# Mutating a minibinder against an amidohydrolase

The target is an amidohydrolase from a Planctomycetota bacterium.

Target sequence: MTAESDDPKAILDRAAPQLAHLWMIRTFLKHAEEVQDHDDVLEVPRALFDAIRAAEPSMEAGDYTRALHKLRGKFPKVEAARDLYLARYREISDHTNHQMAALSLDAAVKALGEIISVKGTG

Starting binder: DDEDLSSIDHKLAIKIFKEGIKELEKKGVSKELIEKLKKGVKEYASGNYKYDFSELFQLMEYILKYYN

In silico complex, binder last:
């Protein structure tokens, strides 16, 4: 294991494509007309927004340890949002956008979790 | 509506998607798929959220699977 694999900036650099992916999914869901009448589903884009925005002030300040800490703290709610959308997307719409957004969300959250997880020495 | 279009997060996401498409071009992915992905990014960037993003979502899923 190299010092680079524990470096918060390196971790956040690896996370950036996943965060971009999540931001796209968040923006799609926030603006999807078929979601607007499902208050529980609207919590999904809010959870994604909160996680991404929680890290941003620290990233802009160059405090990558704090940014990573903030992202890790929000991650359980991101996982819950993923689970909720996977359970509900077929009820919301038959459109392929929702089918692929669900698969994409699941993949992005799994990948982000692997990237930001606290690594054991074990 | 326009708040998301001007956000730093939106601009960064578009930059990352365009970089991903360039990497796929280097790998020899078909020109037809590349043009569909570029169209998807343009529609996302302009706020047309009713566009069919299925292939753009697949691009991001593919990249996430193989580059982490």
């Amino acid at each position: 294991m190299t010092a680079e694999s524990d470096d918060p900036k390196a971790i956040l650099d690896r996370a950036a494509p996943q965060l971009a992916h999540l931001w796209m999914i968040r923006t799609f869901l926030k603006h999807a007309e078929e979601v607007q009448d499902h208050d529980d589903v609207l919590e999904v884009p809010r959870a994604l927004f909160d996680a991404i925005r929680a890290a941003e002030p620290s990233m802009e300040a160059g405090d990558y340890t704090r940014a990573l800490h903030k992202l890790r703290g929000k991650f359980p709610k991101v996982e819950a949002a993923r689970d909720l959308y996977l359970a509900r997307y077929r009820e919301i719409s038959d459109h392929t956008n929702h089918q692929m957004a669900a698969l994409s969300l699941d993949a992005a959250v799994k990948a982000l979790g692997e990237i930001i997880s606290v690594k054991g020495t074990g | 509506d326009d708040e998301d279009l001007s956000s730093i997060d939106h601009k960064l996401a578009i930059k990352i998607f365009k970089e991903g498409i360039k990497e796929l071009e280097k790998k020899g992915v078909s020109k037809e798929l590349i043009e569909k992905l570029k169209k998807g990014v343009k529609e996302y960037a302009s706020g047309n959220y009713k566009y069919d993003f299925s292939e753009l979502f697949q691009l991001m899923e593919y990249i996430l699977k193989y580059y982490n």

Every structure and effect described here is a computed prediction, not a measurement.

## Helix 3 and its neighbors

What happens when the binder takes S6G and M60Y together? S6 lies in a loop with no lasting target contact, while M60, in helix 3, rests against target H21.

Predicted affinity is higher, and this mutant becomes the working design. G6 stays clear of the target and Y60 keeps the H21 contact, though binder L64 loses its own. An aromatic ring may suit the histidine, but neither mutation can be credited separately.

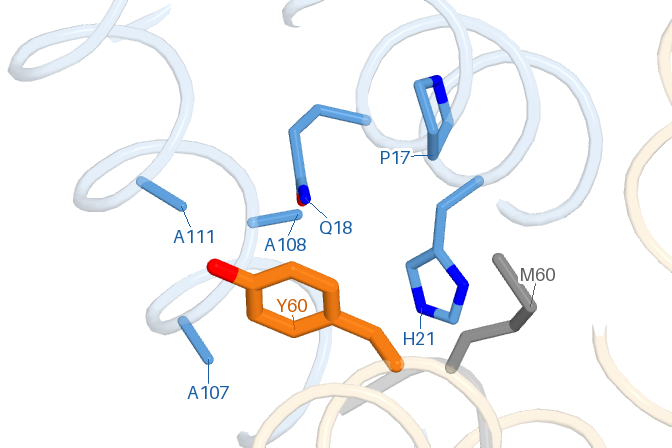
M60Y near target Q18, H21 and A108, with the old side chain gray, the new one orange and target residues blue. These views use one predicted model apiece and draw its polar contacts as dashes; the discussion ignores those that don't recur across predictions.

What does F57H do? In helix 3, F57 lies against target M24, I25, F28, M100 and A101.

Predicted affinity is far lower. H57 touches target M100 and L103 and hydrogen-bonds to S104, but leaves the other four residues. One polar bond probably cannot repay so much lost hydrophobic packing.

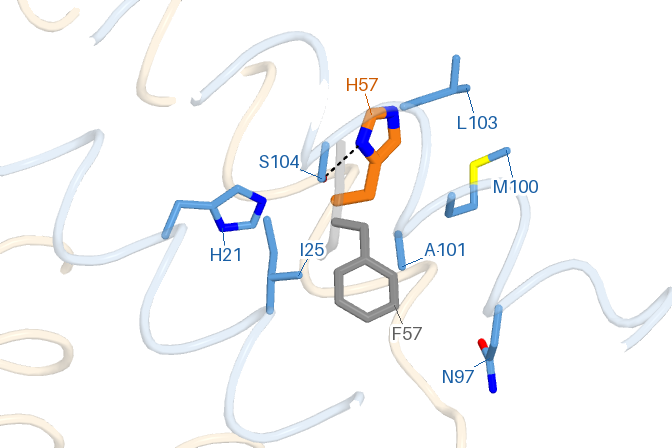
F57H with target I25, M100, A101, L103 and S104.

How does F17I fare alongside F57W? Binder F17, in helix 1, meets target M24, which also belongs to the hydrophobic patch under F57.

The pair gives much lower predicted affinity, and no reliable binding arrangement emerges. Tryptophan may be too bulky, or isoleucine a poor substitute for a flat ring, but their effects cannot be separated.

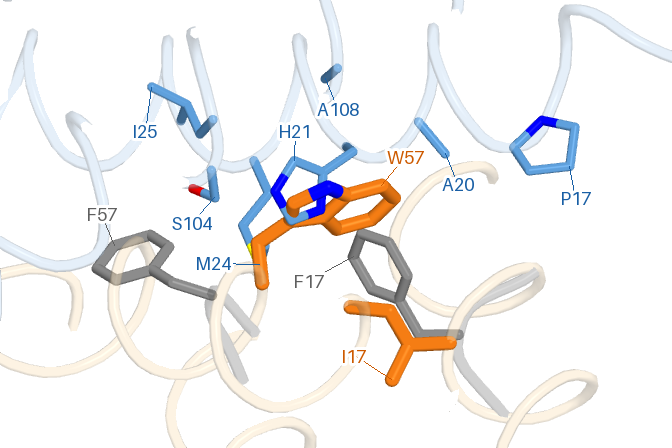
F57W and F17I overlaid on the earlier pose, with target A20, H21, M24, I25 and S104.

What follows from D52N with L56Q? Binder D52, in the loop before helix 3, touches target H95, and L56 sits against target M24.

Predicted affinity ends up far lower. N52 has no stable partner, while Q56 still reaches M24. The cause could be the lost H95 contact, a polar amide against a greasy methionine, or both.

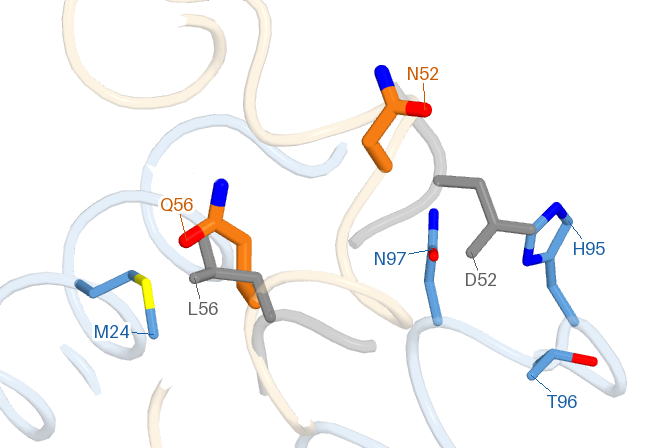
L56Q and D52N with target M24, H95, T96 and N97.

## Helices 1 and 2 and the central loop

What is the effect of Y44K? This helix 2 tyrosine rests on target M24.

Predicted affinity is much lower, and the binder can no longer be placed with confidence. A flexible, charged lysine is probably a poor replacement for a ring covering hydrophobic surface.

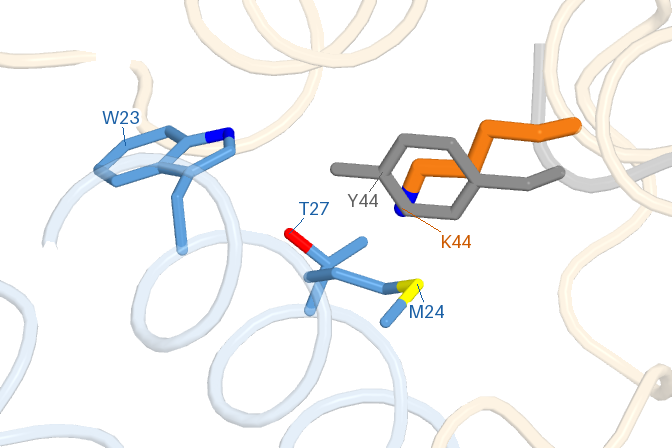
Y44K superimposed on the earlier pose, with target W23, M24 and T27.

What about D9F with E19K, both in helix 1? D9 touches target W23 and forms a salt bridge with R53, but sits near the like charge of target E56. Binder E19 has no regular contact.

Predicted affinity is about the same, so the working design stays. F9 spreads across target A16, L19, A20, W23, I52, E56 and M59, while K19 remains unengaged. New packing and relief from repulsion may just offset the lost salt bridge.

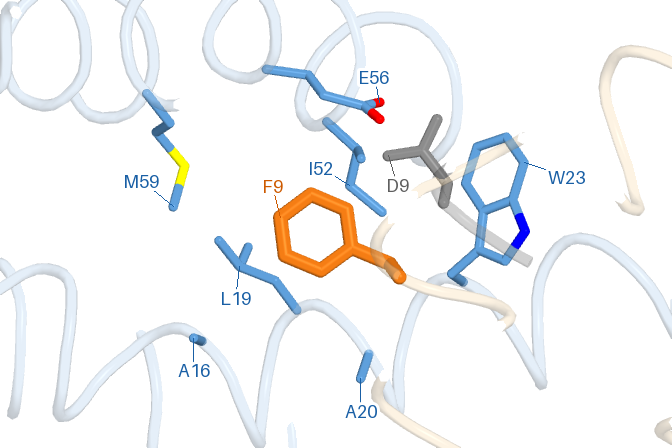
D9F among target A16, L19, A20, W23, I52, E56 and M59.

How does the binder respond to D52S plus Y60M? D52 touches target H95, and Y60, which returns to its starting identity, touches target H21.

The mutant has far lower predicted affinity. S52 leaves H95, while M60 meets target H21 and M24. Binder F57 also loses target I25, and the salt bridge from binder K50 to target E33 disappears. Both mutations may contribute.

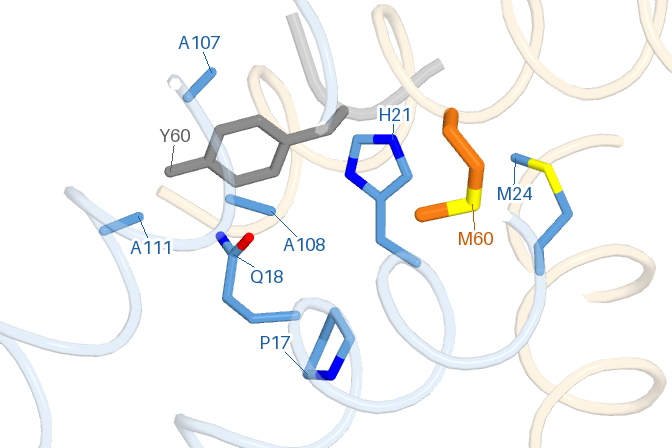
Y60M with target P17, Q18, H21, M24 and A108.

What does D9F do alone, replacing the aspartate that lies against target W23 and pairs with R53?

Again, predicted affinity is essentially unchanged. The ring covers the same broad patch around target W23, suggesting that E19K was hiding neither a gain nor a loss. More contact need not mean tighter predicted binding.

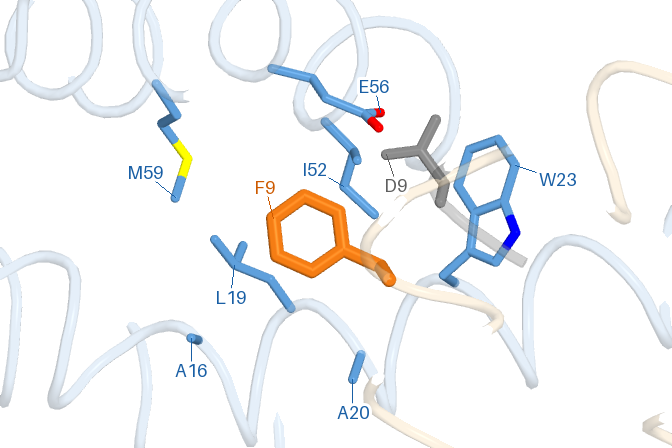
D9F alone, with target L19, A20, W23, I52 and E56.

What happens with F53A? This loop phenylalanine only grazes target F28 and N97.

Predicted affinity is lower. A53 touches F28 and its backbone hydrogen-bonds to N97, but binder L56 loses target M24 and binder A13 loses target A20. The large ring may matter by holding neighboring binder residues in position.

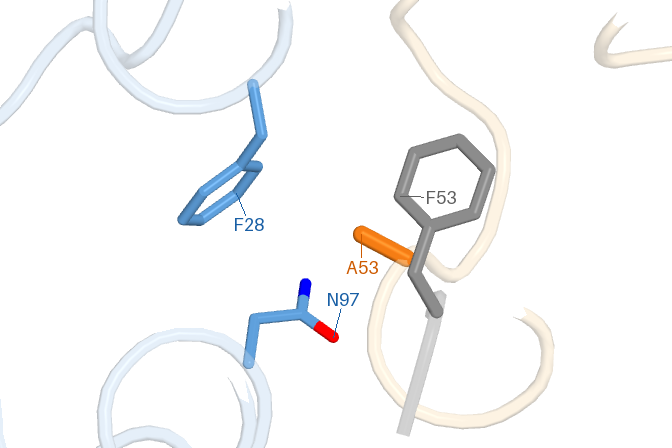
F53A with target F28 and N97.

How does D9V compare with the aspartate that touches target W23 and bridges to R53?

Valine gives lower predicted affinity. It contacts target L19, A20, W23 and I52, a smaller area than phenylalanine covered. It plausibly gives up the salt bridge without burying enough surface in return.

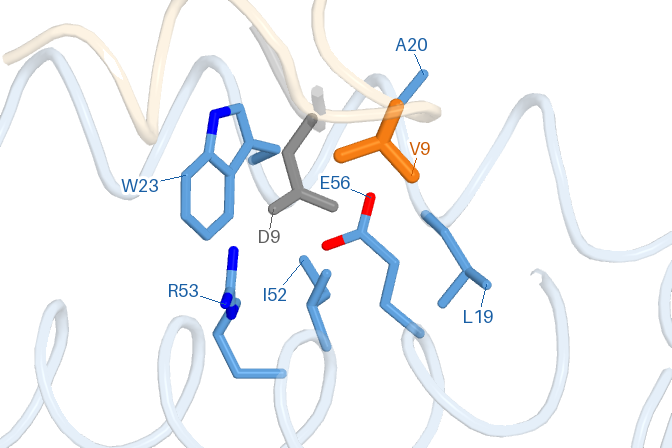
D9V with target L19, A20, W23, I52, R53 and E56.

What comes of G20Q, at a helix 1 glycine with no consistent target contact?

Predicted affinity is higher, making this the working design, now with S6G, M60Y and G20Q. Q20 merely brushes target P17, which hardly explains the gain. Glutamine favors helices more than glycine does, so it may steady helix 1.

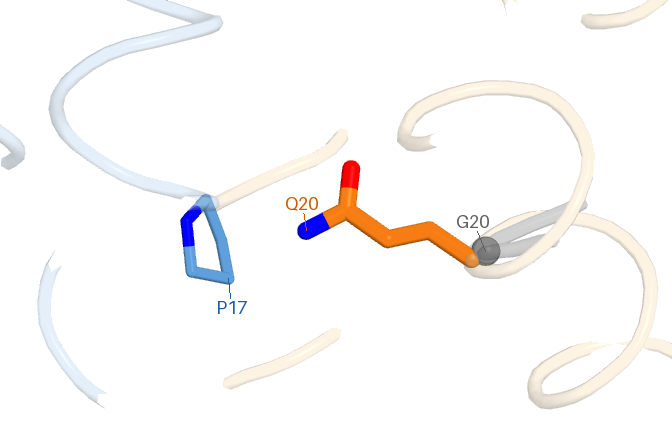
G20Q beside target P17.

## The N-terminal loop and the helical face

What does D1S change? The binder's first residue holds no lasting contact with the target.

Predicted affinity stays about level, and the mutation is not kept. S1 is equally unattached, so this terminal side chain probably matters little.

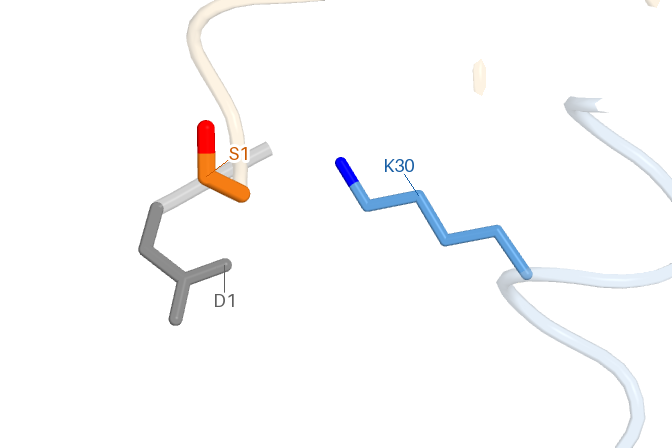
D1S near target K30.

What results from D52L with F57L? Binder D52 touches target H95, while F57 now contacts target M24, I25, F28, N97, M100 and A101.

Far lower predicted affinity results. L52 has no steady partner, L57 retains only M100, and binder S54 loses its hydrogen bond to target T96. Leucine seems unable to span the patch as phenylalanine does, though D52L may share the blame.

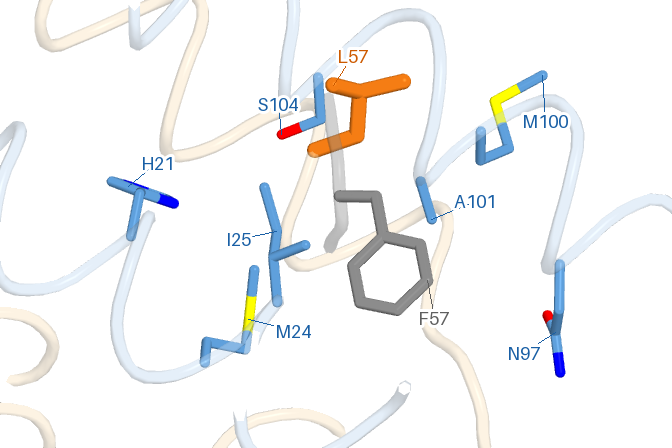
F57L with target M24, I25, N97, M100 and A101.

How does G40A fare, at a helix 2 glycine that does not engage the target?

There is no appreciable change in predicted affinity, and the glycine stays. A40 makes no stable contact either. Replacing a helical glycine evidently does not help at every position.

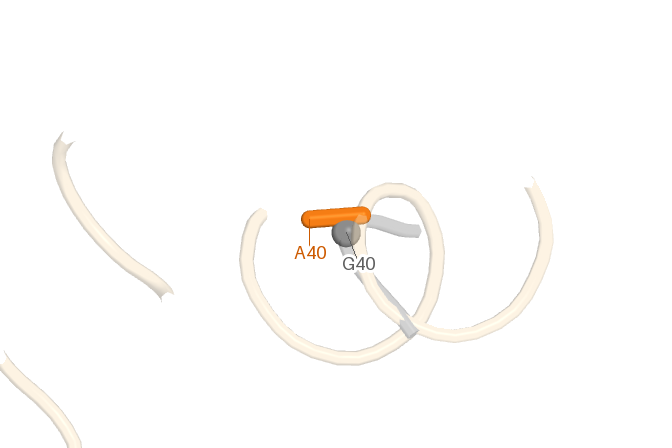
G40A, with no target residue close enough to draw.

What does F57P do to the residue lying across target M24, I25, F28, N97, M100 and A101?

Predicted affinity is much lower. P57 reaches only M100, and the hydrogen bond from binder S54 to target T96 is lost. Proline lacks the ring's reach and may also distort helix 3.

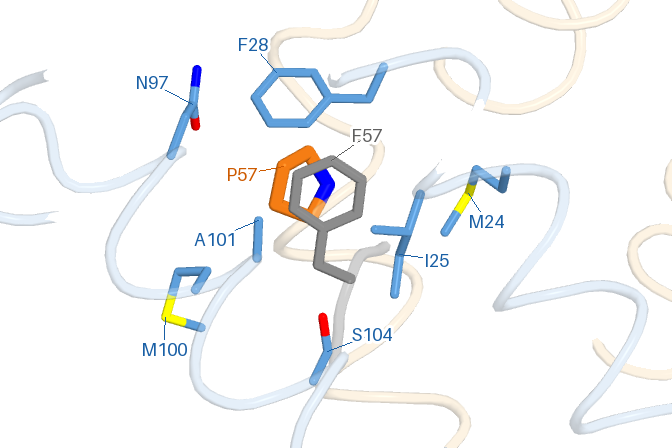
F57P with target M24, I25, F28, N97, M100 and A101.

What about Q20F, where the glutamine lightly touches target P17?

This mutant's predicted affinity is far lower, with no dependable pose to inspect. Since both glycine and glutamine are accommodated here, a bulky, rigid ring may crowd the interface or disturb the binder's own packing.

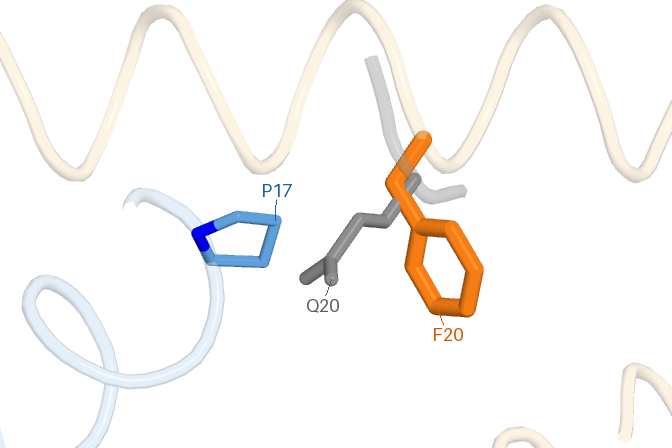
Q20F overlaid on the earlier pose, beside target P17.

What happens when D52S accompanies E61I? Binder D52 contacts target H95, and E61, in helix 3, skims target L103 and A107.

Predicted affinity is far lower, and the binder shifts on the target. I61 meets target M100 and S104, S52 has no steady contact, and binder D9 loses target W23 and R53. Every mutant lacking D52 has fared poorly, which suggests that it matters, although each carries a second mutation.

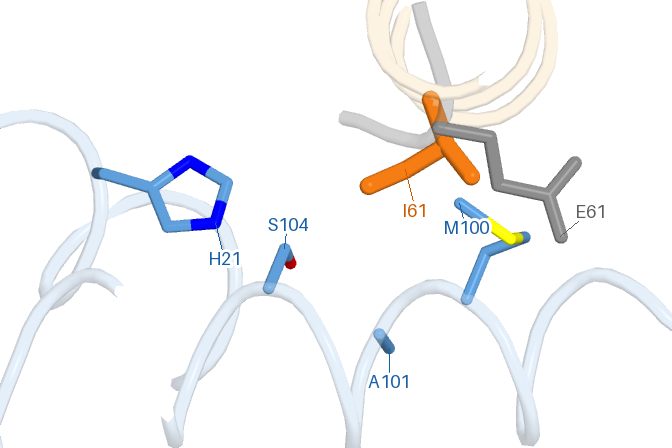
E61I with target H21, M100, A101 and S104, the old binder laid onto the new pose.

How do D4F and F53M act together? In the N-terminal loop, D4 forms a salt bridge with target R26, touches T27 and hydrogen-bonds to H31. The backbone of binder F53 bonds to target N97.

Together they give much lower predicted affinity. F4 only brushes R26, while M53 keeps the backbone bond and touches target M24. Losing the polar links of D4 is a plausible cause, but F53A showed that position 53 is sensitive too.

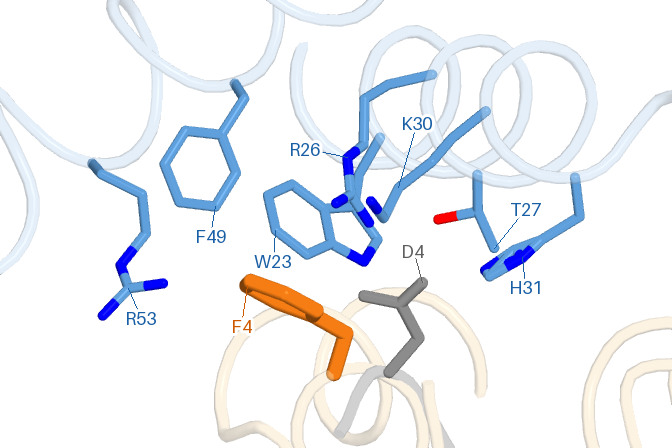
D4F with target W23, R26, T27, K30 and H31.

## The whole interface

The best design carries S6G, M60Y and G20Q, and its predicted affinity is far higher than that of the starting binder. In its confidently modelled complex, Y60 hydrogen-bonds to target Q18 and lies against Q18 and A108.

Final binder: DDEDLGSIDHKLAIKIFKEQIKELEKKGVSKELIEKLKKGVKEYASGNYKYDFSELFQLYEYILKYYN

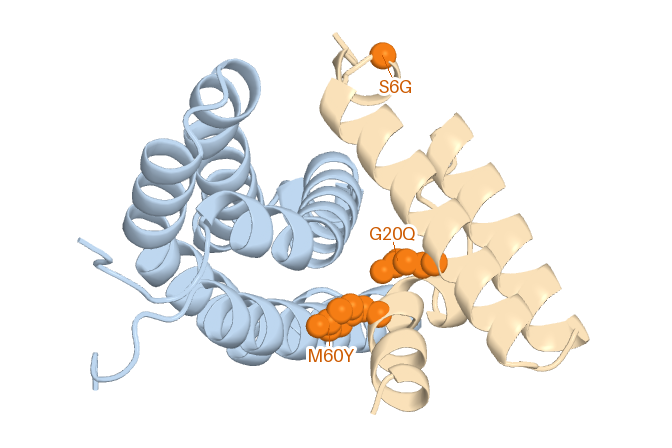
The final complex, with the target pale blue, the binder pale orange and side chains that differ from the start as orange spheres.

The predictions favor a hydrophobic center. Binder F57 covers the patch formed by target M24, I25, F28, M100 and A101, and no tested replacement preserves predicted affinity. Binder F17, Y44 and L56 also gather around target M24. The evidence for the ring at 44 is direct, whereas 17 and 56 were changed only in pairs. Phenylalanine is also preferred at 53, despite its light contact.

Around that center, the predictions favor polar partners: binder D4 for target R26 and H31, S54 for target T96, loop backbone for target N97, and probably D52 for target H95. Position 9 accepts either an aspartate paired with target R53 or a phenylalanine covering the W23 patch. Glutamine suits position 20, and tyrosine appears to suit 60, though it was never tested alone.

They disfavor histidine or proline at 57, lysine at 44, alanine at 53, valine at 9 and phenylalanine at 20. Above all, avoid trading the packing around target M24 and M100 for an isolated polar contact.